An antibody Fv against diphthamide biosynthesis protein 3

The starting design is an antibody Fv that sits across the loops and strands of its target, diphthamide biosynthesis protein 3, using both its heavy and light chains. All structures here are computer models, and every binding outcome is a prediction drawn from them rather than a measurement.

The target sequence: MENIIDYDVYFDEEFISFYEEVRLSKFHFDKEKQIYKYLCPCGDFFQISLEELEEGENVAKCPSCSLIVLVITE

The starting design: VH: EVKLEESGGGLVQAGGSMKLSCVASGFTFSLSFMNWVRQSPEKGLEWVAEISNKFDNYATHYAESVKGRFSISRDDSRSTVYLQMNNLRAEDTGIYYCTRMSEDDGGVESYWGQGTSVTVSS VL: DIVLTQSPASLAVSPGQRATISCRPSESVTSSGYDAMNWFQQKPGQPPKLLIYAASNLASGVPARFTGSGSGTDFSLNIHPMEEDDIAMYFCQQIKKYPKTFGGGTKLEIK

A model of the two together, with the target as the first chain:
Amino acid sequence: MENIIDYDVYFDEEFISFYEEVRLSKFHFDKEKQIYKYLCPCGDFFQISLEELEEGENVAKCPSCSLIVLVITE
Amino acid sequence: EVKLEESGGGLVQAGGSMKLSCVASGFTFSLSFMNWVRQSPEKGLEWVAEISNKFDNYATHYAESVKGRFSISRDDSRSTVYLQMNNLRAEDTGIYYCTRMSEDDGGVESYWGQGTSVTVSS
Amino acid sequence: DIVLTQSPASLAVSPGQRATISCRPSESVTSSGYDAMNWFQQKPGQPPKLLIYAASNLASGVPARFTGSGSGTDFSLNIHPMEEDDIAMYFCQQIKKYPKTFGGGTKLEIK
């Protein structure tokens, strides 16, 4: 059973919110790196790997800013 | 259609202050990160400042050359980004652009206003 | 700050030939999966126009004779074949770290 840490951690995290909810079909797939990318307002990209998606991850993160998006699989 | 219109430039004495505005339309301004970039013949293009959106807690960033003297802010209800410039120096002379980068159906593009001219006399 | 050194500062190229412009960041602007380098073209009296994003991707409406390449601390913009319409200033910009810095620019002319 995985711990649900985001409610019990020292940070008191009430402010987790997604910048956008994005269908996976709007991401560009980099075949060589196996990474889905979607343009961030900061000019970098939200990224989520194919491996992360297959493991059940549904959050793409921008490496340059704190924005996150929810990935909608259909 | 995306439009960015800068205003507020002009002639100012060294040590003076000036506030620039950029009014935006044709996109959801409140979700965008907005940037100021300046240009002079001597220095070319120089990134000046950026302000993020609500989801990034309106984080601001500045070029080292302007840190402590310039302040970027935004008013989402008026779709406007501002640049307050204090203690102006001759090297601040140039054309000031507001700009954003985004993706639409046609691909990735950067959007720029026509710029507002700032001249700092000594 | 990441300093971007562009070379050459000025370049004259005959139509139909190849123009190559270099951009060298003072530290890597590459992370896994992403090269955080943009290229801009600017013609007199106009704002800059994005040509290349993420080192090698063409921006909207940019012709395929523009090619971006490189990674890490070594990037280049290639124009082949050179056309008279390509007379402009060219700037690189890194967006990996704040402050987001530009290179010093390269003036491209007809030889």
């Amino acid at each position: 059973m995985e711990n649900i840490i985001d409610y019990d951690v020292y940070f008191d995290e009430e402010f987790i919110s997604f910048y956008e909810e994005v269908r996976l079909s709007k991401f560009h797939f980099d075949k060589e790196k196996q990474i889905y990318k979607y343009l961030c307002p900061c000019g970098d990209f939200f990224q989520i790997s194919l491996e992360e998606l297959e493991e059940g991850e549904n959050v793409a993160k921008c490496p340059s800013c704190s924005l996150i998006v929810l990935v909608i699989t259909e | 259609e995306v439009k960015l219109e800068e205003s507020g430039g002009g002639l100012v004495q060294a040590g003076g202050s000036m506030k620039l505005s950029c009014v935006a339309s044709g996109f959801t301004f409140s979700l965008s990160f907005m940037n100021w970039v300046r240009q002079s013949p001597e220095k070319g293009l120089e990134w000046v400042a950026e302000i993020s959106n609500k989801f990034d807690n309106y984080a601001t960033h500045y070029a080292e050359s302007v840190k402590g003297r310039f302040s970027i802010s935004r008013d989402d209800s008026r779709s406007t980004v501002y640049l307050q410039m204090n203690n102006l120096r001759a090297e601040d002379t140039g054309i000031y652009y507001c700009t954003r980068m985004s993706e639409d159906d046609g691909g990735v593009e950067s959007y720029w206003g026509q710029g507002t001219s700032v001249t700092v006399s000594s | 700050d990441i300093v971007l050194t562009q070379s050459p500062a000025s370049l004259a190229v005959s139509p139909g030939q190849r123009a190559t412009i270099s951009c060298r960041p003072s530290e890597s602007v590459t992370s896994s999966g992403y090269d955080a380098m943009n290229w801009f073209q600017q013609k007199p009296g106009q704002p800059p126009k994005l040509l290349i994003y993420a080192a090698s991707n063409l921006a909207s409406g940019v012709p395929a004779r523009f090619t971006g390449s490189g990674s890490g601390t070594d990037f280049s913009l290639n124009i082949h074949p050179m056309e008279e319409d390509d007379i402009a200033m060219y700037f690189c910009q890194q967006i990996k770290k704040y402050p987001k810095t530009f290179g010093g620019g390269t003036k491209l002319e007809i030889k």

Numbering runs sequentially along each chain, not by an antibody scheme. Binder residues are marked heavy or light, and all others belong to the target.

Heavy Leu31 and heavy Phe55 rest on the loop around Tyr19, heavy Phe33 covers a patch around Cys42 and Leu67, and CDR-H3 lies against Leu39. The light chain gathers around Gly43, Asp44 and Phe45. This design is our first baseline, the best so far, against which a variant is judged.

Problem. True or false: the variant with isoleucine in place of heavy Met101 and tryptophan in place of heavy Val108 is predicted to outperform the baseline.

Solution. False, it is predicted to underperform. In CDR-H3, heavy Met101 only grazes Leu39, Pro41 and Gly43, while heavy Val108 packs against Leu39. The variant has no dependable pose, so its contacts are unknown. A branched isoleucine or a bulky tryptophan may crowd this spot, but we cannot separate their effects.

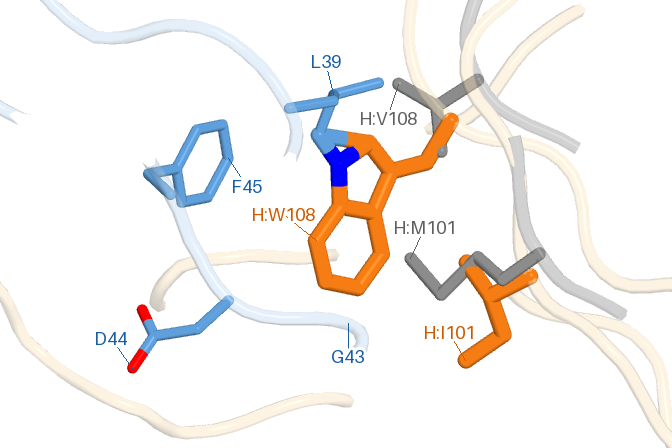
Tryptophan in place of heavy Val108 and isoleucine in place of heavy Met101, near Leu39 and Phe45, with old side chains gray, new ones orange and target residues blue. Only one of the repeated predictions is pictured each time, with dashes for its possible hydrogen bonds; the discussion ignores those that don't recur across predictions.

Problem. How does predicted binding shift, if at all, with valine in place of heavy Phe33?

Solution. It shifts downward. This CDR-H1 ring spans Pro41, Cys42, Cys65 and Leu67. The model cannot place the variant reliably; valine is also hydrophobic, but probably too short to cover so broad a patch.

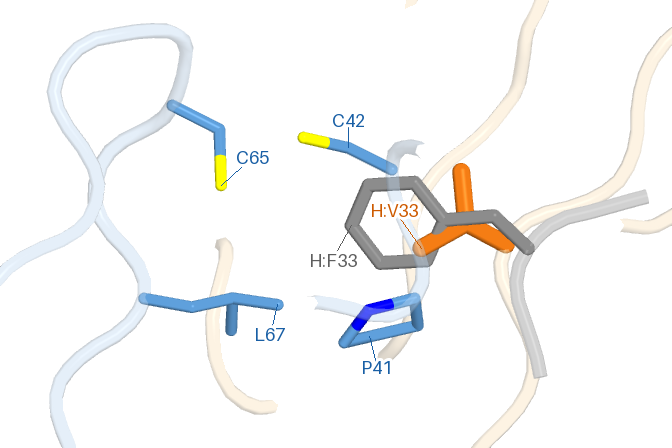
Valine in place of heavy Phe33, with Pro41, Cys42, Cys65 and Leu67.

Problem. Is asparagine in place of heavy Met101 expected to strengthen or weaken the complex?

Solution. To weaken it, and the pose becomes uncertain. Although the methionine makes only glancing contact, its neighbors Leu39 and Pro41 are nonpolar, and a small polar amide may suit them poorly.

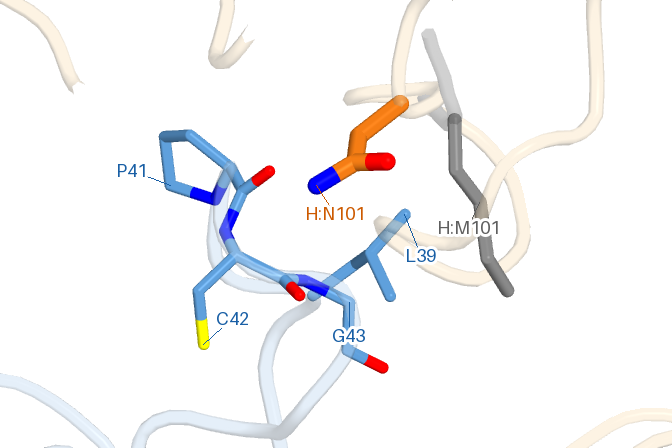
Asparagine in place of heavy Met101, laid onto the earlier pose near Leu39, Pro41 and Gly43.

Problem. Determine whether the variant with glutamate in place of heavy Asp56 and aspartate in place of heavy Glu103 retains, exceeds or falls short of the baseline's predicted binding.

Solution. It falls short. Heavy Asp56, in CDR-H2, hydrogen bonds to the side chain and backbone of Ser66 and touches Leu67. Heavy Glu103, in CDR-H3, bonds to His28 and lies on Leu39. No trustworthy pose emerges. Both mutations keep the charge but alter the reach, and either could misplace a hydrogen bond.

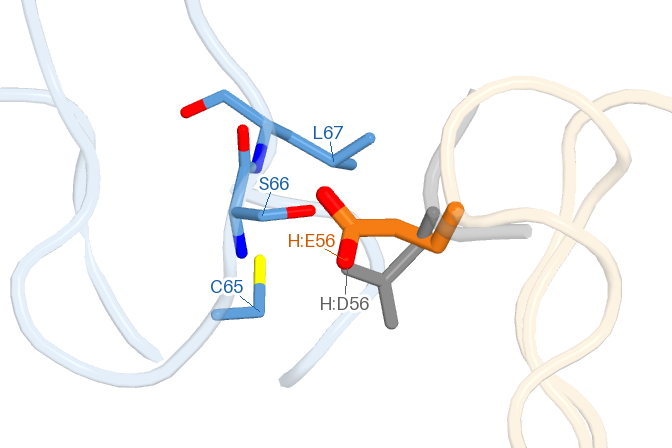
Glutamate in place of heavy Asp56, laid onto the earlier pose beside Ser66 and Leu67.

Problem. Is the variant with arginine in place of light Tyr53 a weaker or stronger partner for the target?

Solution. Weaker, the prediction suggests. This framework tyrosine packs against Phe45. The arginine variant finds no settled pose, plausibly because a flexible, charged side chain is a poor substitute for one ring resting on another.

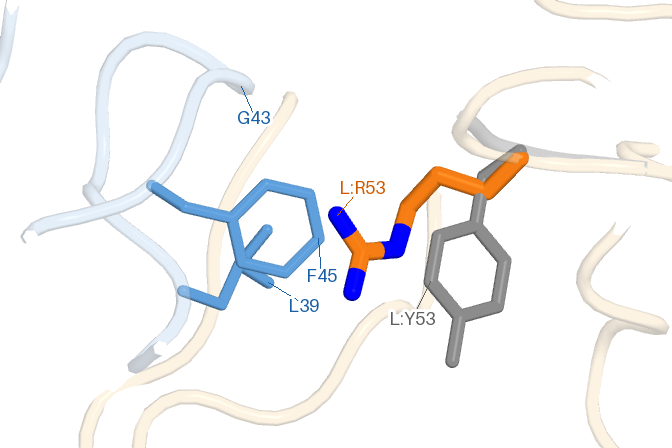
Arginine in place of light Tyr53, laid onto the earlier pose near Leu39 and Phe45.

Problem. True or false: the variant with leucine in place of heavy Phe55 would outperform the baseline in modeled binding.

Solution. True, it would. In CDR-H2, the phenylalanine lies on Ser17, Phe18 and Tyr19. Leucine keeps Ser17 and Tyr19 and trades Phe18 for Leu67, so it may fit better between the target's loops. The gain comes despite losses elsewhere: heavy Phe33 leaves Cys65, heavy Asp56 leaves Leu67, and heavy Glu103 gives up its bond to His28. This variant becomes the baseline.

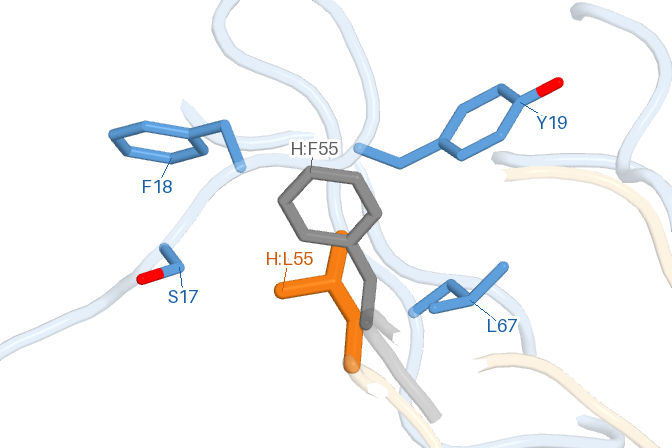
Leucine in place of heavy Phe55, with Ser17, Phe18, Tyr19 and Leu67.

Problem. Can you tell how computed binding shifts with asparagine in place of heavy Asp56 and arginine in place of light Tyr53?

Solution. It shifts far downward, leaving no reliable pose. The mutations disturb the hydrogen bonds to Ser66 and the ring against Phe45. The arginine has already fared badly alone, so we cannot say how much the asparagine, a weaker hydrogen bond acceptor than aspartate, contributes.

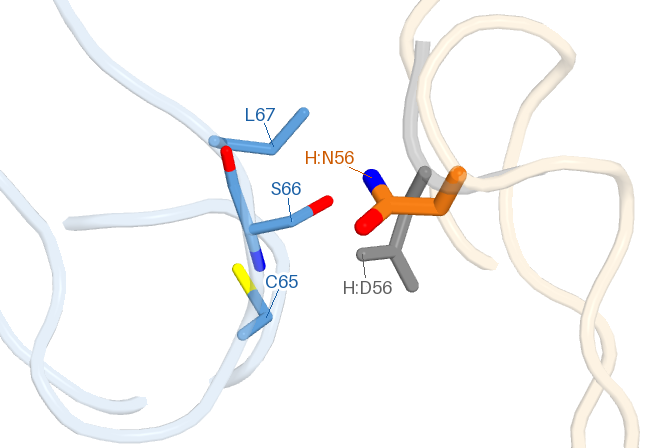
Asparagine in place of heavy Asp56, laid onto the earlier pose beside Cys65, Ser66 and Leu67.

Problem. Does arginine in place of light Tyr34 strengthen or weaken the modeled complex?

Solution. It weakens it greatly. In the baseline this CDR-L1 tyrosine packs on Phe45. The variant's placement is unresolved, but arginine would bring positive charge close to Lys37 and to a nonpolar ring, and may be unwelcome beside both.

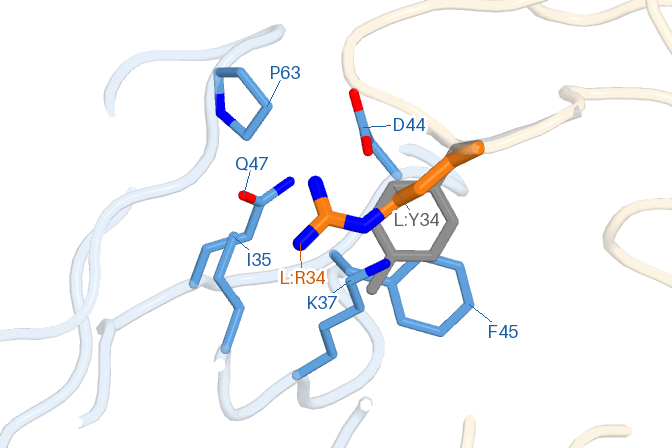
Arginine in place of light Tyr34, laid onto the earlier pose among Lys37, Asp44, Phe45 and Gln47.

Problem. Determine whether serine in place of heavy Leu55 retains, exceeds or falls short of the baseline's expected binding.

Solution. It falls far short, with no convincing pose. Leucine bridges Ser17, Tyr19 and Leu67. Since phenylalanine also packs here, the likely need is hydrophobic bulk, which serine lacks.

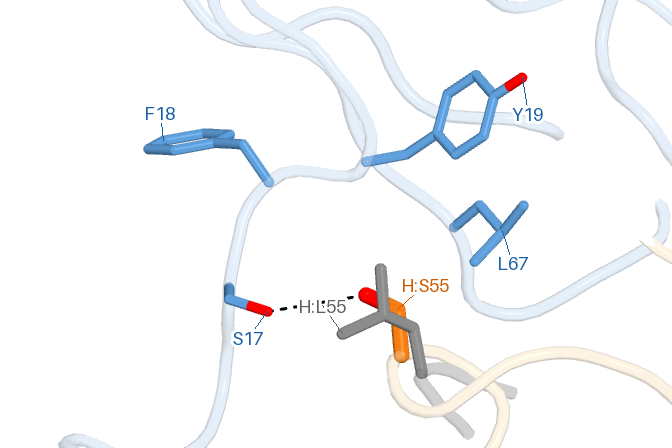
Serine in place of heavy Leu55, with Ser17, Phe18, Tyr19 and Leu67.

Problem. Is the variant with aspartate in place of heavy Asn53 and glycine in place of heavy Ser102 a weaker or stronger partner?

Solution. Much weaker, by prediction. Heavy Asn53 in CDR-H2 just brushes Tyr19 and Leu67, and heavy Ser102 in CDR-H3 brushes Leu39. Such faint contacts do not explain the drop, and the variant's pose is unclear. A partly buried charge or a loosened loop could be responsible.

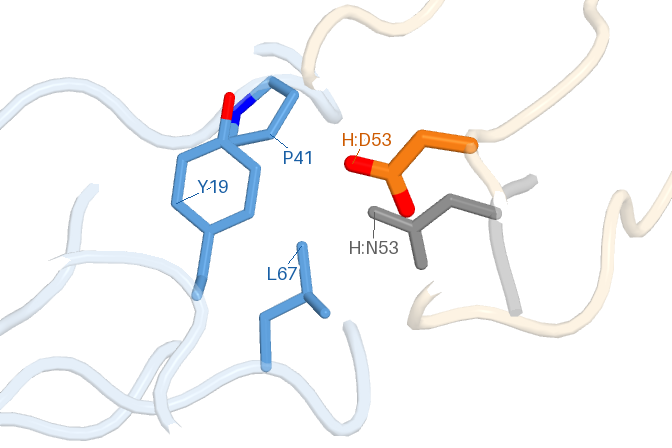
Aspartate in place of heavy Asn53, with Tyr19, Pro41 and Leu67.

Problem. True or false: the variant with glutamine in place of heavy Glu103 and threonine in place of light Tyr34 is expected to outperform the baseline.

Solution. True, it is expected to bind better. The glutamate only packs on Leu39, whereas glutamine also packs on Tyr38 and hydrogen bonds to the backbones of Lys26 and Leu39. Its amide can donate hydrogen bonds, which a carboxylate cannot. Threonine keeps the tyrosine's contact with Phe45 and adds a bond to Lys37, while light Ser32 gains contact with Pro63. Neither mutation can claim the credit alone, and both enter the baseline.

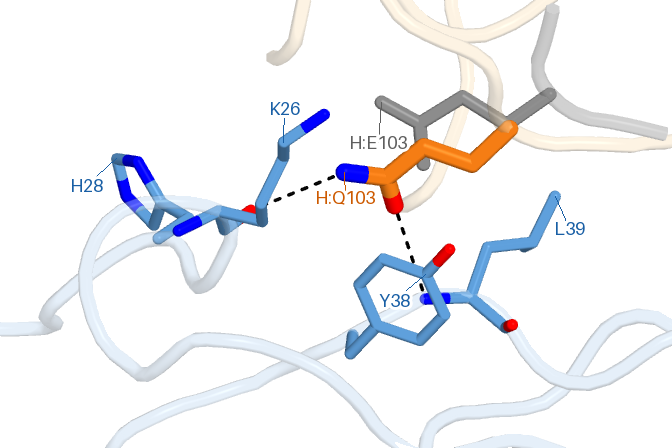
Glutamine in place of heavy Glu103, with Lys26, His28, Tyr38 and Leu39.

Problem. Which way does predicted binding move, if at all, with leucine in place of light Ala36?

Solution. It moves upward. The CDR-L1 alanine has no lasting contact with the target, but leucine reaches Asp44 and Phase-matched neighbor Phe45, apparently filling spare room. Heavy Gln103 loses its bond to the Lys26 backbone, yet the variant still becomes the baseline.

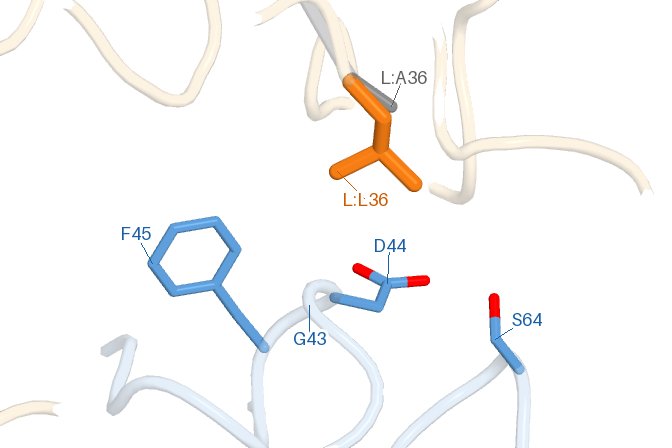
Leucine in place of light Ala36, with Gly43, Asp44, Phe45 and Ser64.

Problem. Do tyrosine in place of heavy Met101 and arginine in place of light Lys96 strengthen or weaken the predicted complex?

Solution. They do neither to any clear degree. The methionine by now packs on Leu39, while tyrosine only skims Leu39 and Gly43. At light position 96, in CDR-L3, neither side chain holds a contact with the target. Perhaps tyrosine offers enough nonpolar surface to stand in for methionine. The baseline stays.

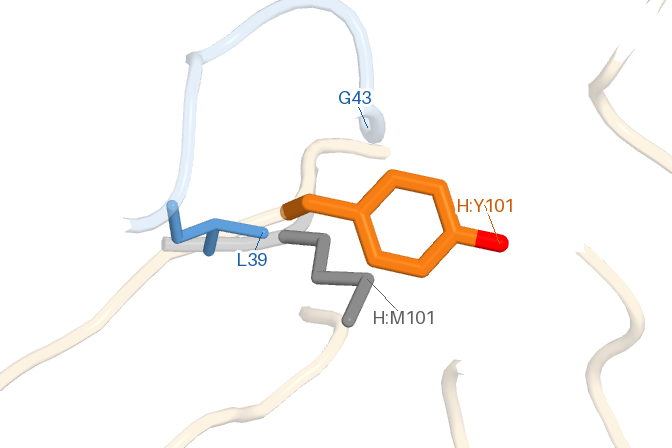
Tyrosine in place of heavy Met101, with Leu39 and Gly43.

Problem. Determine whether the variant with arginine in place of heavy Phe33 and isoleucine in place of heavy Leu55 retains, exceeds or falls short of the baseline's modeled binding.

Solution. It falls far short and cannot be placed with confidence. Arginine would put a charge on the Pro41, Cys42, Cys65 and Leu67 patch that the ring covers. That seems the likelier cause, but isoleucine's different branching could also spoil the fit against Ser17, Tyr19 and Leu67.

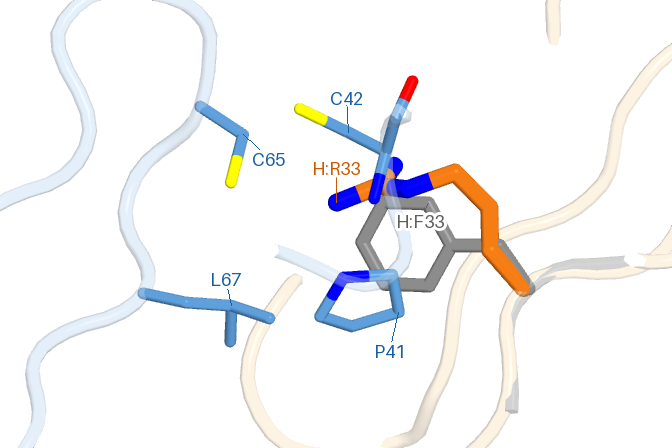
Arginine in place of heavy Phe33, laid onto the earlier pose by Pro41, Cys42, Cys65 and Leu67.

Problem. Is the variant with lysine in place of heavy Leu31 and glutamate in place of heavy Gly107 a weaker or stronger partner?

Solution. Stronger, it appears from the model. In CDR-H1, leucine packs on Tyr19; lysine keeps that packing, as its long hydrocarbon stem allows, and adds a hydrogen bond to the Tyr19 backbone. Heavy position 107, in CDR-H3, makes no steady contact before or after. The lysine is the visible explanation, though an indirect effect of the glutamate remains possible. Both are carried forward.

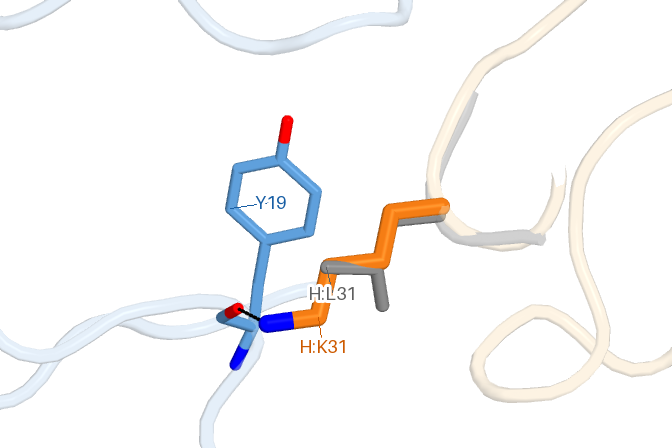
Lysine in place of heavy Leu31, with Tyr19.

Problem. True or false: the variant with phenylalanine in place of light Leu36 would outperform the baseline in predicted binding.

Solution. False, it would underperform by a wide margin. The ring keeps leucine's contact with Asp44 but loses Phe45. Light Ser31 also loses its bond to Asp44, and light Ser32 loses its backbone bond to Gln47 and its packing on Pro63. The site seems to have room for more than alanine but not for a rigid ring, which may push CDR-L1 away.

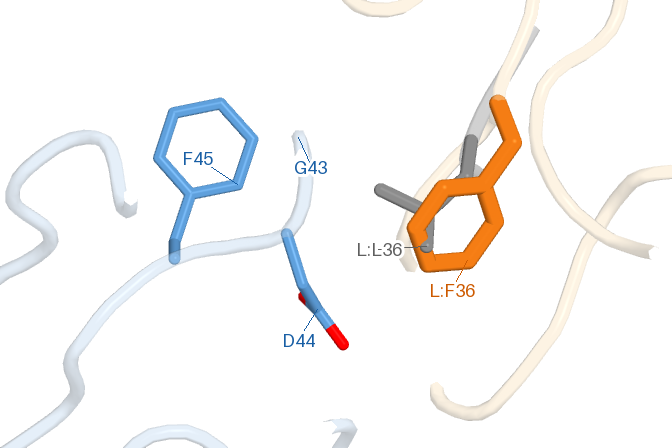
Phenylalanine in place of light Leu36, with Gly43, Asp44 and Phe45.

The best design overall therefore carries heavy Lys31, Leu55, Gln103 and Glu107, with light Thr34 and Leu36. It is predicted to bind far better than the start, and its interface is modeled with confidence.

The final design: VH: EVKLEESGGGLVQAGGSMKLSCVASGFTFSKSFMNWVRQSPEKGLEWVAEISNKLDNYATHYAESVKGRFSISRDDSRSTVYLQMNNLRAEDTGIYYCTRMSQDDGEVESYWGQGTSVTVSS VL: DIVLTQSPASLAVSPGQRATISCRPSESVTSSGTDLMNWFQQKPGQPPKLLIYAASNLASGVPARFTGSGSGTDFSLNIHPMEEDDIAMYFCQQIKKYPKTFGGGTKLEIK

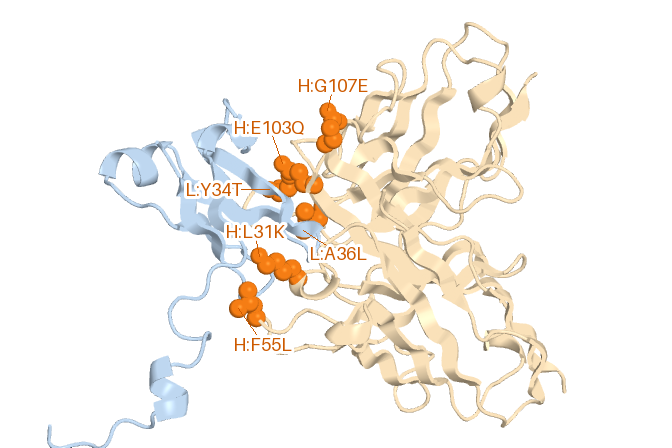
The whole final complex, with the target pale blue, the binder pale orange and side chains that differ from the start as orange spheres.

What, then, does this target want? The predictions favor well-fitted hydrophobic packing: an aromatic ring at heavy 33 over Pro41, Cys42 and Leu67, leucine at heavy 55 between Tyr19 and Leu67, and light Leu36 and light Tyr53 against Phe45. Heavy Met101 and heavy Val108 add nonpolar cover for Leu39.

Around this packing they favor polar groups of the right reach: heavy Asp56 for Ser66, heavy Gln103 for the Leu39 backbone, heavy Lys31 for the Tyr19 backbone and light Thr34 for Lys37, although each is tested only in paired mutations. The final model also has heavy Asp105 in a salt bridge with Lys26, and light Lys100 bonded to the Cys42 backbone.

The predictions discourage arginine at light 34 or 53, a small side chain at heavy 33 or 55, asparagine at heavy 101, and phenylalanine at light 36.